# Binding a helical surface of EngB

The target is the probable GTP-binding protein EngB from Hydrogenophaga.

Target sequence: MTHDPTADPGQDPRLAHGWLHTARFLTTAPQLEHLPALEVPEIAFVGRSNAGKSTAINTLTQQKRLAFASKTPGRTQAINLFSLGKQGVTDAVLADLPGYGYAAVPREAKLRWQRVMANYLLTRPNLAAVVLLVDPRLGLTELDETLLEAIRPRVEQGLKFLLLLTKADKLTRTEANKALAIAKLQSAGGEARLFSALKKQGLDEVATLLWRWSHEPDADGGDEKGKGLDPGEPEPDALD

The site is mostly helical. One stretch carries the charged target residues E145, E149, R152 and E156, while another offers a nonpolar patch of A181, I182 and L185, flanked by K178 and Q186. The binder is a 79-residue minibinder that faces this surface with helices 2 and 3.

Starting binder: SSDEEDAKEIKKNVKIVKKLFKKLKRKLKNGEDGRKALRELKRGMIRILKNATDKIFPVLVKIFSKILKEAARELKEAQ

A model of the two together, with the target as the first chain:
Amino acid sequence: MTHDPTADPGQDPRLAHGWLHTARFLTTAPQLEHLPALEVPEIAFVGRSNAGKSTAINTLTQQKRLAFASKTPGRTQAINLFSLGKQGVTDAVLADLPGYGYAAVPREAKLRWQRVMANYLLTRPNLAAVVLLVDPRLGLTELDETLLEAIRPRVEQGLKFLLLLTKADKLTRTEANKALAIAKLQSAGGEARLFSALKKQGLDEVATLLWRWSHEPDADGGDEKGKGLDPGEPEPDALD
Amino acid sequence: SSDEEDAKEIKKNVKIVKKLFKKLKRKLKNGEDGRKALRELKRGMIRILKNATDKIFPVLVKIFSKILKEAARELKEAQ
């Protein structure tokens, strides 16, 4: 009998991977108003069109065609939702946001996509986490930086954030270490991870983060601002 | 000459970042919103790190991380 270093019940990546494998198409929302009202945590995947977002979702969920290519020119700016949960009980959703910065579409369509995406990120009530996918060889674009600035107030208030450096298999060890160090400076209180679908690098860590973010209580002070009666915690203003 | 050149490059880049941090501190002391100055500080750090040689990169990361910790403390105290 061998010890599994991940045998801690809260740290077992097999639980997270099994949960992600339950992913099933839920719906497509062509516009924000078509999104269903959901009470479960929602994890948004965002990034430039060529950052490897579909591949990352499919690798994490162990389903080759779940997030299929919307790379065809003229494709709509729809948000695809996937339910997560064992035994038919949905306990979270993944939101696959349309890619941005794709050069093959007209400028007006790009601007509309950016507005829809920004409105989603600012207004979606059950949004619990954002995963921003970046190819570290290209770095953050201006749109990526704009996204980071737009969500920063919510991240400071408890929104979970992961900057996911995709295609890490294409970097040397030194390049990967530099990219990760820079990404940690850029993520400002969020997480940053290297990821490779090809070499299955970072899968356990990312899966475990997504599981925790969907199932564990908010660690930033327990309840959100609407509940000032959190048991066992002194009132904050009593300490000034 | 390369060790002396590396030390000069580190000093030069740290001076740039400390100027940006001083600008942030001035805005906070005046009761102003420091968010733009914080963005300028981070962008300056990232630009320097992207251009840094492999030899000075880890030294700069260590120094810049300390400055960002202090910047976060200053922002919290100003609120």

All structures and binding outcomes here are computational estimates, and none has been measured. Each variant is compared with the reference, the best design so far, beginning with the starting binder.

## The charged contacts

Binder R43, on helix 2, forms a salt bridge with target E145, and loop residue D54 forms another with target K178. Does R43->K/D54->L improve or worsen predicted binding?

Result: It worsens it, and the variant cannot be placed reliably on the target. Disturbed charge pairing may be responsible, but the two mutations cannot be judged separately.

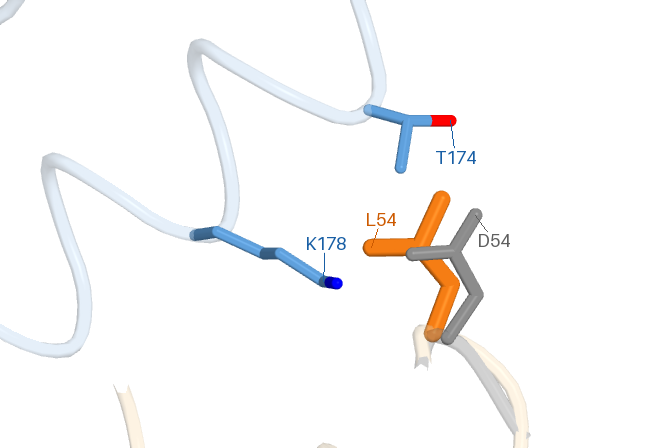
D54->L near target T174 and K178, with the old side chain gray, the new one orange and target residues blue. Only one of the repeated predictions is pictured each time, with dashes for its possible hydrogen bonds; only those that persist from model to model count as bonds in the text.

On helix 2, binder R35 has no steady contact, while K42 lies near the like charge of target R152. Is R35->H/K42->I predicted to be affinity-enhancing, affinity-reducing or affinity-neutral?

Result: Strongly affinity-enhancing in the prediction, and this variant becomes the reference. The binder shifts, I42 grazes target R152, and binder L38 packs against that arginine; H35 has no steady partner. Relief of charge repulsion is a plausible reason, though neither mutation is tested alone.

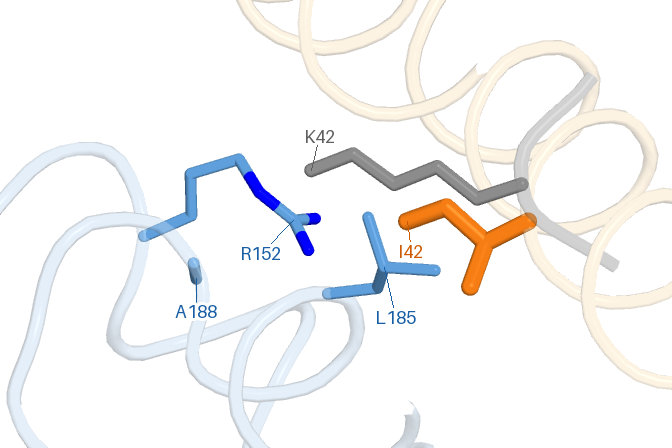
K42->I with target R152, L185 and A188.

Binder N13, on helix 1, has no steady contact, and K76, on helix 3, rests against target E156. What does N13->E/K76->R do to predicted affinity?

Result: It leaves it about the same, so the reference stays. E13 finds no partner and R76 only brushes E156, suggesting that neither position contributes much.

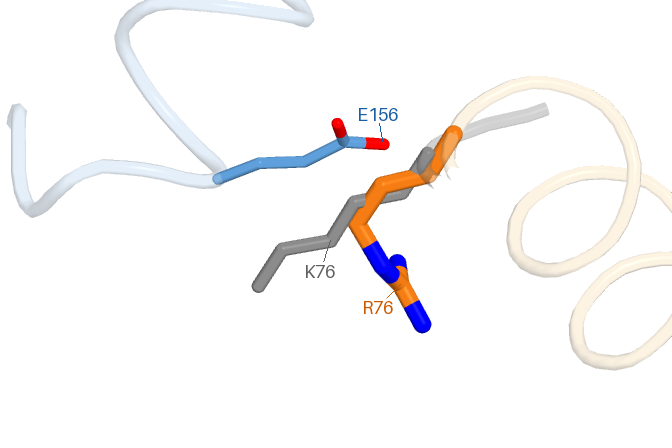
K76->R with target E156.

Binder R39, on helix 2, packs against target E149 and forms a salt bridge with it. Should R39->M be a priority when choosing binders to make?

Result: Yes; predicted binding rises greatly, and this becomes the reference. M39 keeps the packing without the salt bridge, while binder H35 now meets target R152 and P153 and hydrogen-bonds to E156. A flexible, uncharged side chain may let this end of the helix settle better beside R152.

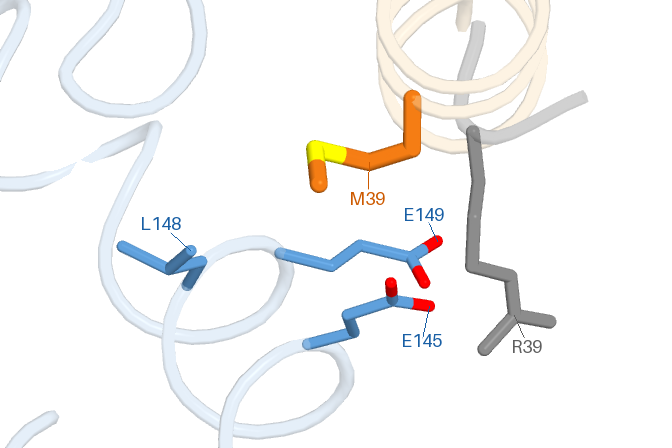
R39->M with target E145, L148 and E149.

## Around the nonpolar patch

Binder I46, on helix 2, sits against target I182, L185 and Q186, and L75, on helix 3, against target E156. Does I46->R/L75->G improve or worsen modelled binding?

Result: It worsens it sharply, leaving no dependable pose. Arginine probably brings a charge into nonpolar packing, while glycine removes a side chain and may destabilise its helix. Either could be responsible.

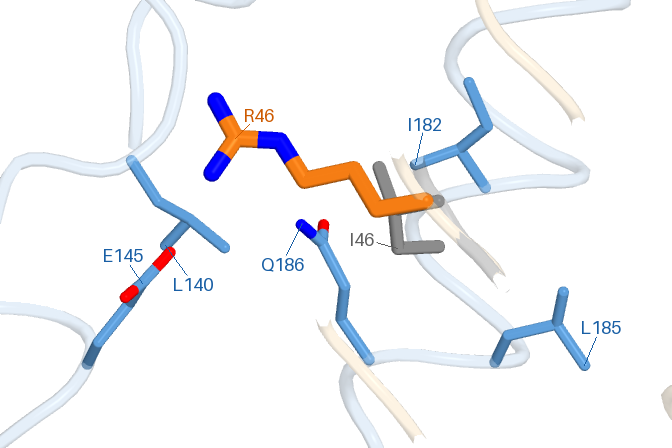
I46->R with target L140, E145, I182, L185 and Q186.

Binder S65, on helix 3, lightly touches target L185. Would you class S65->T as enhancing, reducing or neutral for predicted affinity?

Result: Neutral, and the reference is unchanged. The pose shifts, but T65 still only skims L185, so the extra methyl group seems to add little.

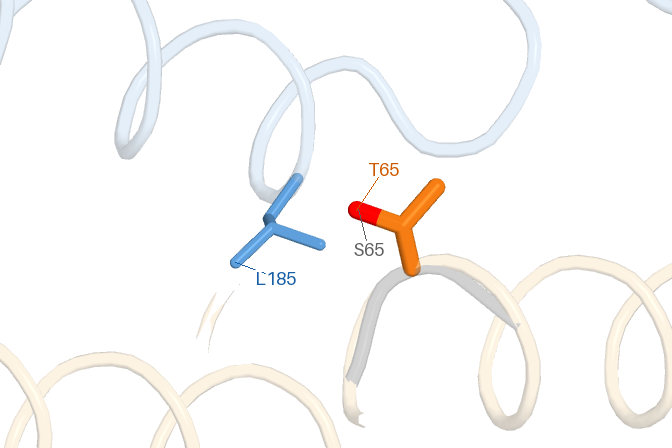
S65->T with target L185.

Binder R43 pairs with target E145, and S65 lies at the edge of target L185. What happens to predicted affinity with R43->K/S65->I?

Result: It falls steeply. K43 pairs with target E149 instead, and I65 hardly reaches L185. Binder M45 gains contact with L185, but binder I42 loses target Q186 and I46 loses L185. The switched salt bridge may pull helix 2 out of its packing. Both variants containing K43 fare poorly, although neither isolates it.

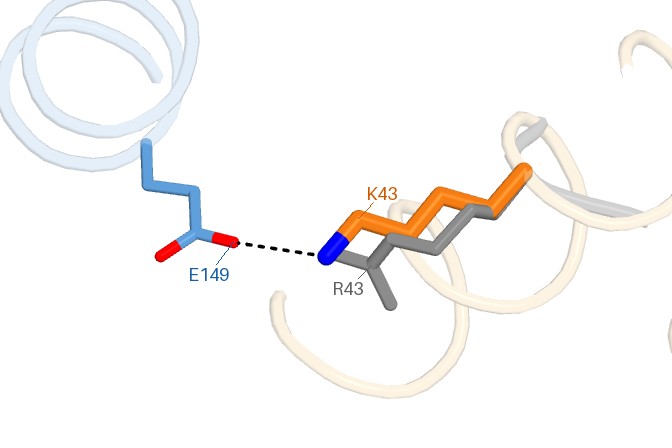
R43->K with target E149.

Binder F57, on helix 3, lies across target K178, A181 and I182. Does F57->D deserve priority?

Result: No; predicted binding drops greatly, and no reliable pose emerges. The aromatic ring probably covers nonpolar surface, including the lysine's hydrocarbon stem, in a way that a short, charged aspartate cannot.

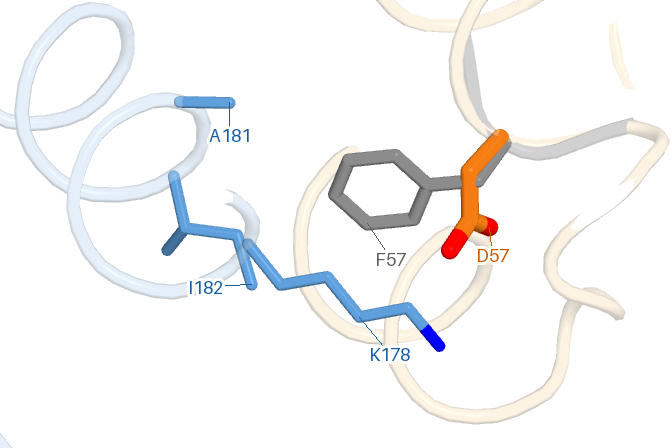
F57->D with target K178, A181 and I182.

## The flanks of the interface

Binder loop residue A52 has no steady contact, while L75 leans on target E156. Is A52->L/L75->Y expected to improve or worsen binding?

Result: It is expected to worsen it greatly. L52 grazes target K178 and Y75 rests on E156 in a shifted pose. Binder H35 trades its hydrogen bond to E156 for one to the backbone of target E149, R43 switches from target E145 to E149, and I42 loses target Q186. Added bulk at either position may displace the binder.

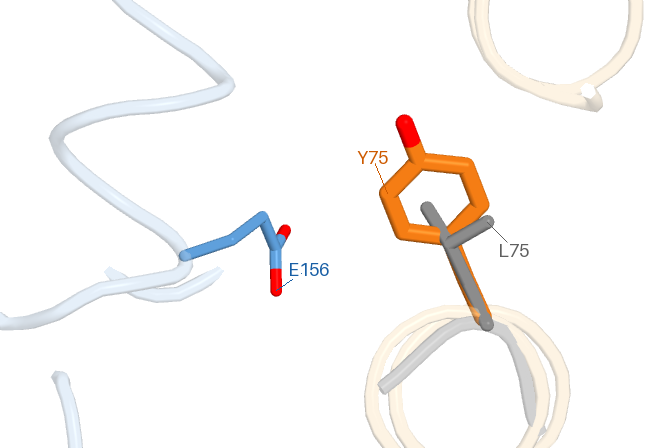
L75->Y with target E156.

Binder L38, on helix 2, now just touches target R152, and D54 pairs with target K178. Is L38->W/D54->Y modelled as affinity-enhancing, affinity-reducing or affinity-neutral?

Result: Strongly affinity-reducing in the model, with no trustworthy placement of the binder. Tryptophan may be too large beside R152, but its effect cannot be separated from that of the tyrosine.

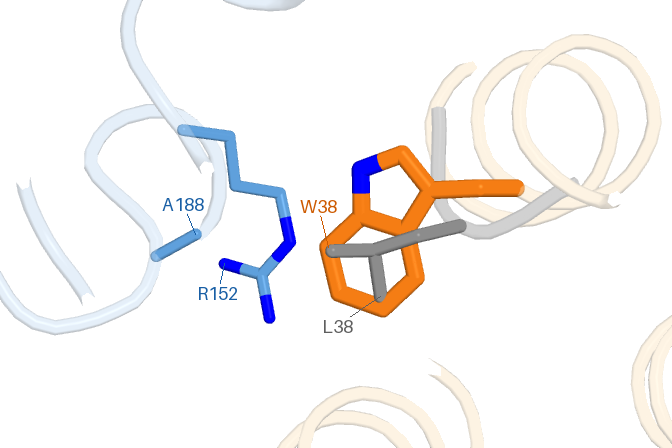
L38->W with target R152 and A188.

Neither binder K27, on helix 1, nor A72, on helix 3, steadily contacts the target. What does K27->P/A72->L do to computed affinity?

Result: It raises it, and both mutations enter the reference. L72 reaches A188 in a target loop, P27 has no steady contact, and binder L75 no longer packs against target E156. The new nonpolar contact is a likely explanation, though it is not isolated. Proline usually disrupts helices, so P27 should not be assumed helpful.

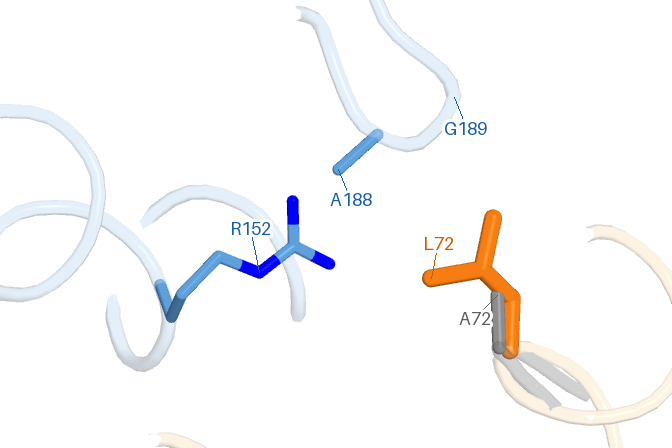
A72->L with target R152, A188 and G189.

Binder K36, on helix 2, brushes target E149, and K76 now lacks a steady partner. Should K36->Q/K76->R be prioritised?

Result: There is no particular reason to; predicted binding is about the same, and the reference stays. Q36 still brushes E149 and R76 has no steady contact, consistent with both being peripheral.

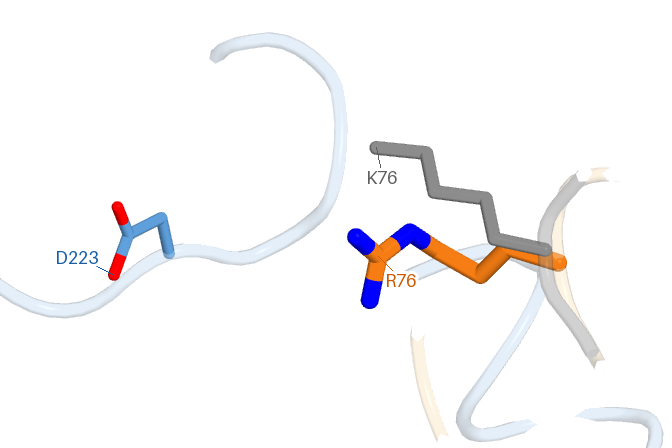
K76->R with target D223.

## The face of helix 2 and the adjoining loop

Binder L38 packs against target R152, and I46 against target I182, L185 and Q186. Does L38->S/I46->W make predicted binding better or worse?

Result: Much worse. S38 scarcely reaches R152, and W46 keeps only I182. Serine may be too small for one position and tryptophan too bulky for the other, with their shares of the loss unknown.

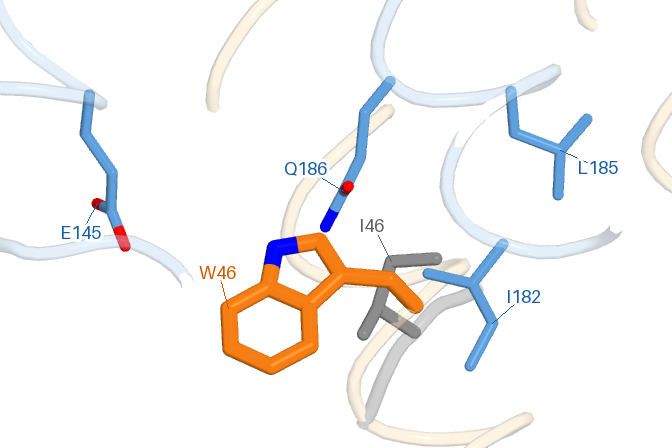
I46->W with target E145, I182, L185 and Q186.

Binder M39 contacts target L148, E149 and R152, while S65 grazes target L185. How would you categorise the predicted effect of M39->F/S65->T?

Result: Affinity-neutral by prediction, so the reference holds. F39 keeps the same partners, T65 still grazes L185, and binder R43 gains a salt bridge to E149. Position 39 apparently accommodates either nonpolar side chain.

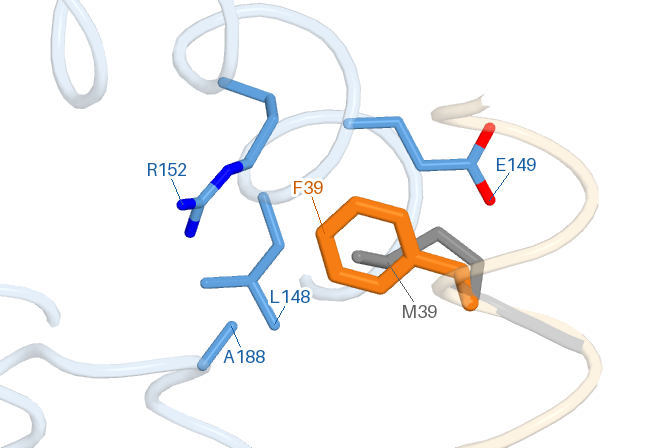
M39->F with target L148, E149, R152 and A188.

Binder T53 sits in the loop without a steady target contact. How does T53->S affect computed affinity?

Result: It leaves it essentially alone, and the mutation is not kept. The pose shifts, but S53 also lacks a partner, which may explain the tolerance.

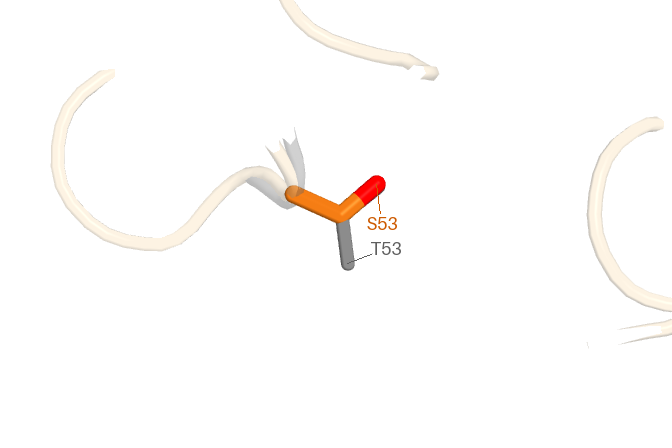
T53->S, with no target residue near enough to be drawn.

Binder I46 covers target I182, L185 and Q186, and S65 just reaches L185. Is I46->V/S65->T worth making ahead of the reference?

Result: Not especially; predicted binding hardly changes, and the reference remains. V46 keeps I182 and Q186 but loses L185, which T65 only skims. Valine's similar branched, nonpolar shape probably preserves enough of the fit.

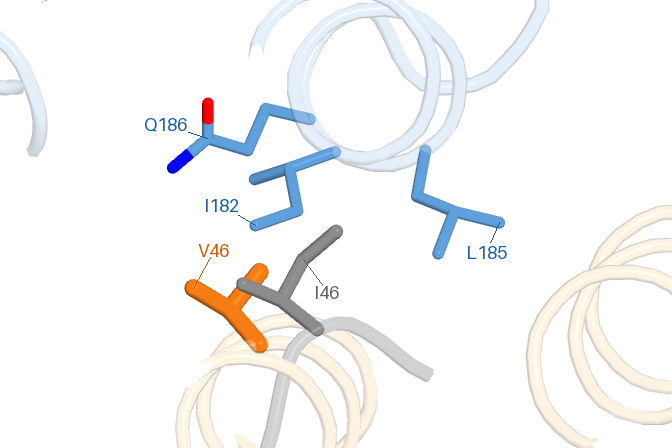
I46->V with target I182, L185 and Q186.

Binder D54 has its salt bridge to target K178, and K76 has no steady contact. Does D54->F/K76->R improve or worsen predicted binding?

Result: Neither; it looks neutral and is not carried forward. In a shifted pose, F54 rests on target T174 and R76 brushes target D230 and G232. The K178 salt bridge therefore seems replaceable, which casts suspicion on K43 and W38 in the earlier variants that changed position 54.

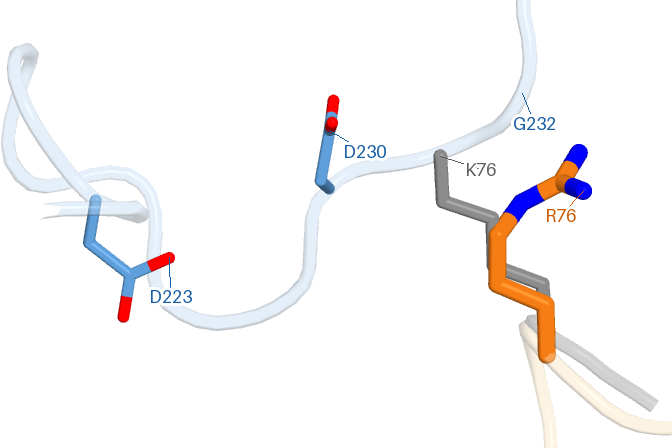
K76->R with target D223, D230 and G232.

## What this surface asks of a binder

The best design carries K27->P/R35->H/R39->M/K42->I/A72->L. It is predicted to bind far better than the start, and its interface is modelled with confidence.

Final binder: SSDEEDAKEIKKNVKIVKKLFKKLKRPLKNGEDGHKALMELIRGMIRILKNATDKIFPVLVKIFSKILKEALRELKEAQ

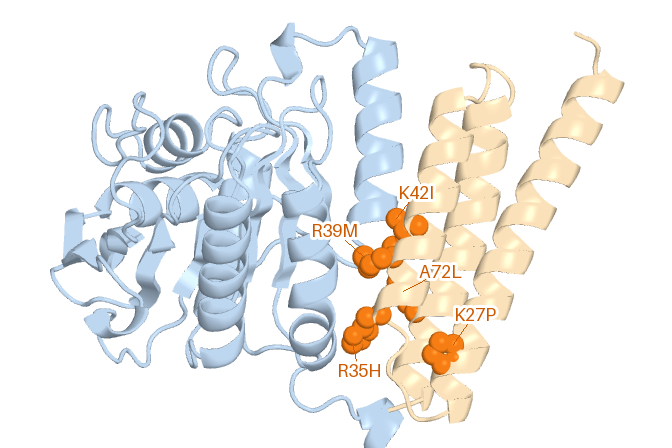
The final complex, with the target pale blue, the binder pale orange and side chains that differ from the start as orange spheres.

Along the target's charged stretch, the predictions favor largely uncharged packing. Binder L38 lies against target R152, methionine or phenylalanine at 39 covers target L148, E149 and R152, and binder H35 and Q79 hydrogen-bond to target E156. The charge most worth keeping appears to be binder R43, paired with target E145.

Over the nonpolar patch, they favor an aromatic ring at binder position 57 and isoleucine or valine at 46, supported by L49, V61 and L68. Binder I42 and L72 extend this packing to target A188.

The predictions argue against arginine at binder position 39 and aspartate at 57. With less certainty, because these mutations come in pairs, they also disfavor lysine at 42 or 43, charge or great bulk at 46, and much larger or smaller side chains at 38 and 75.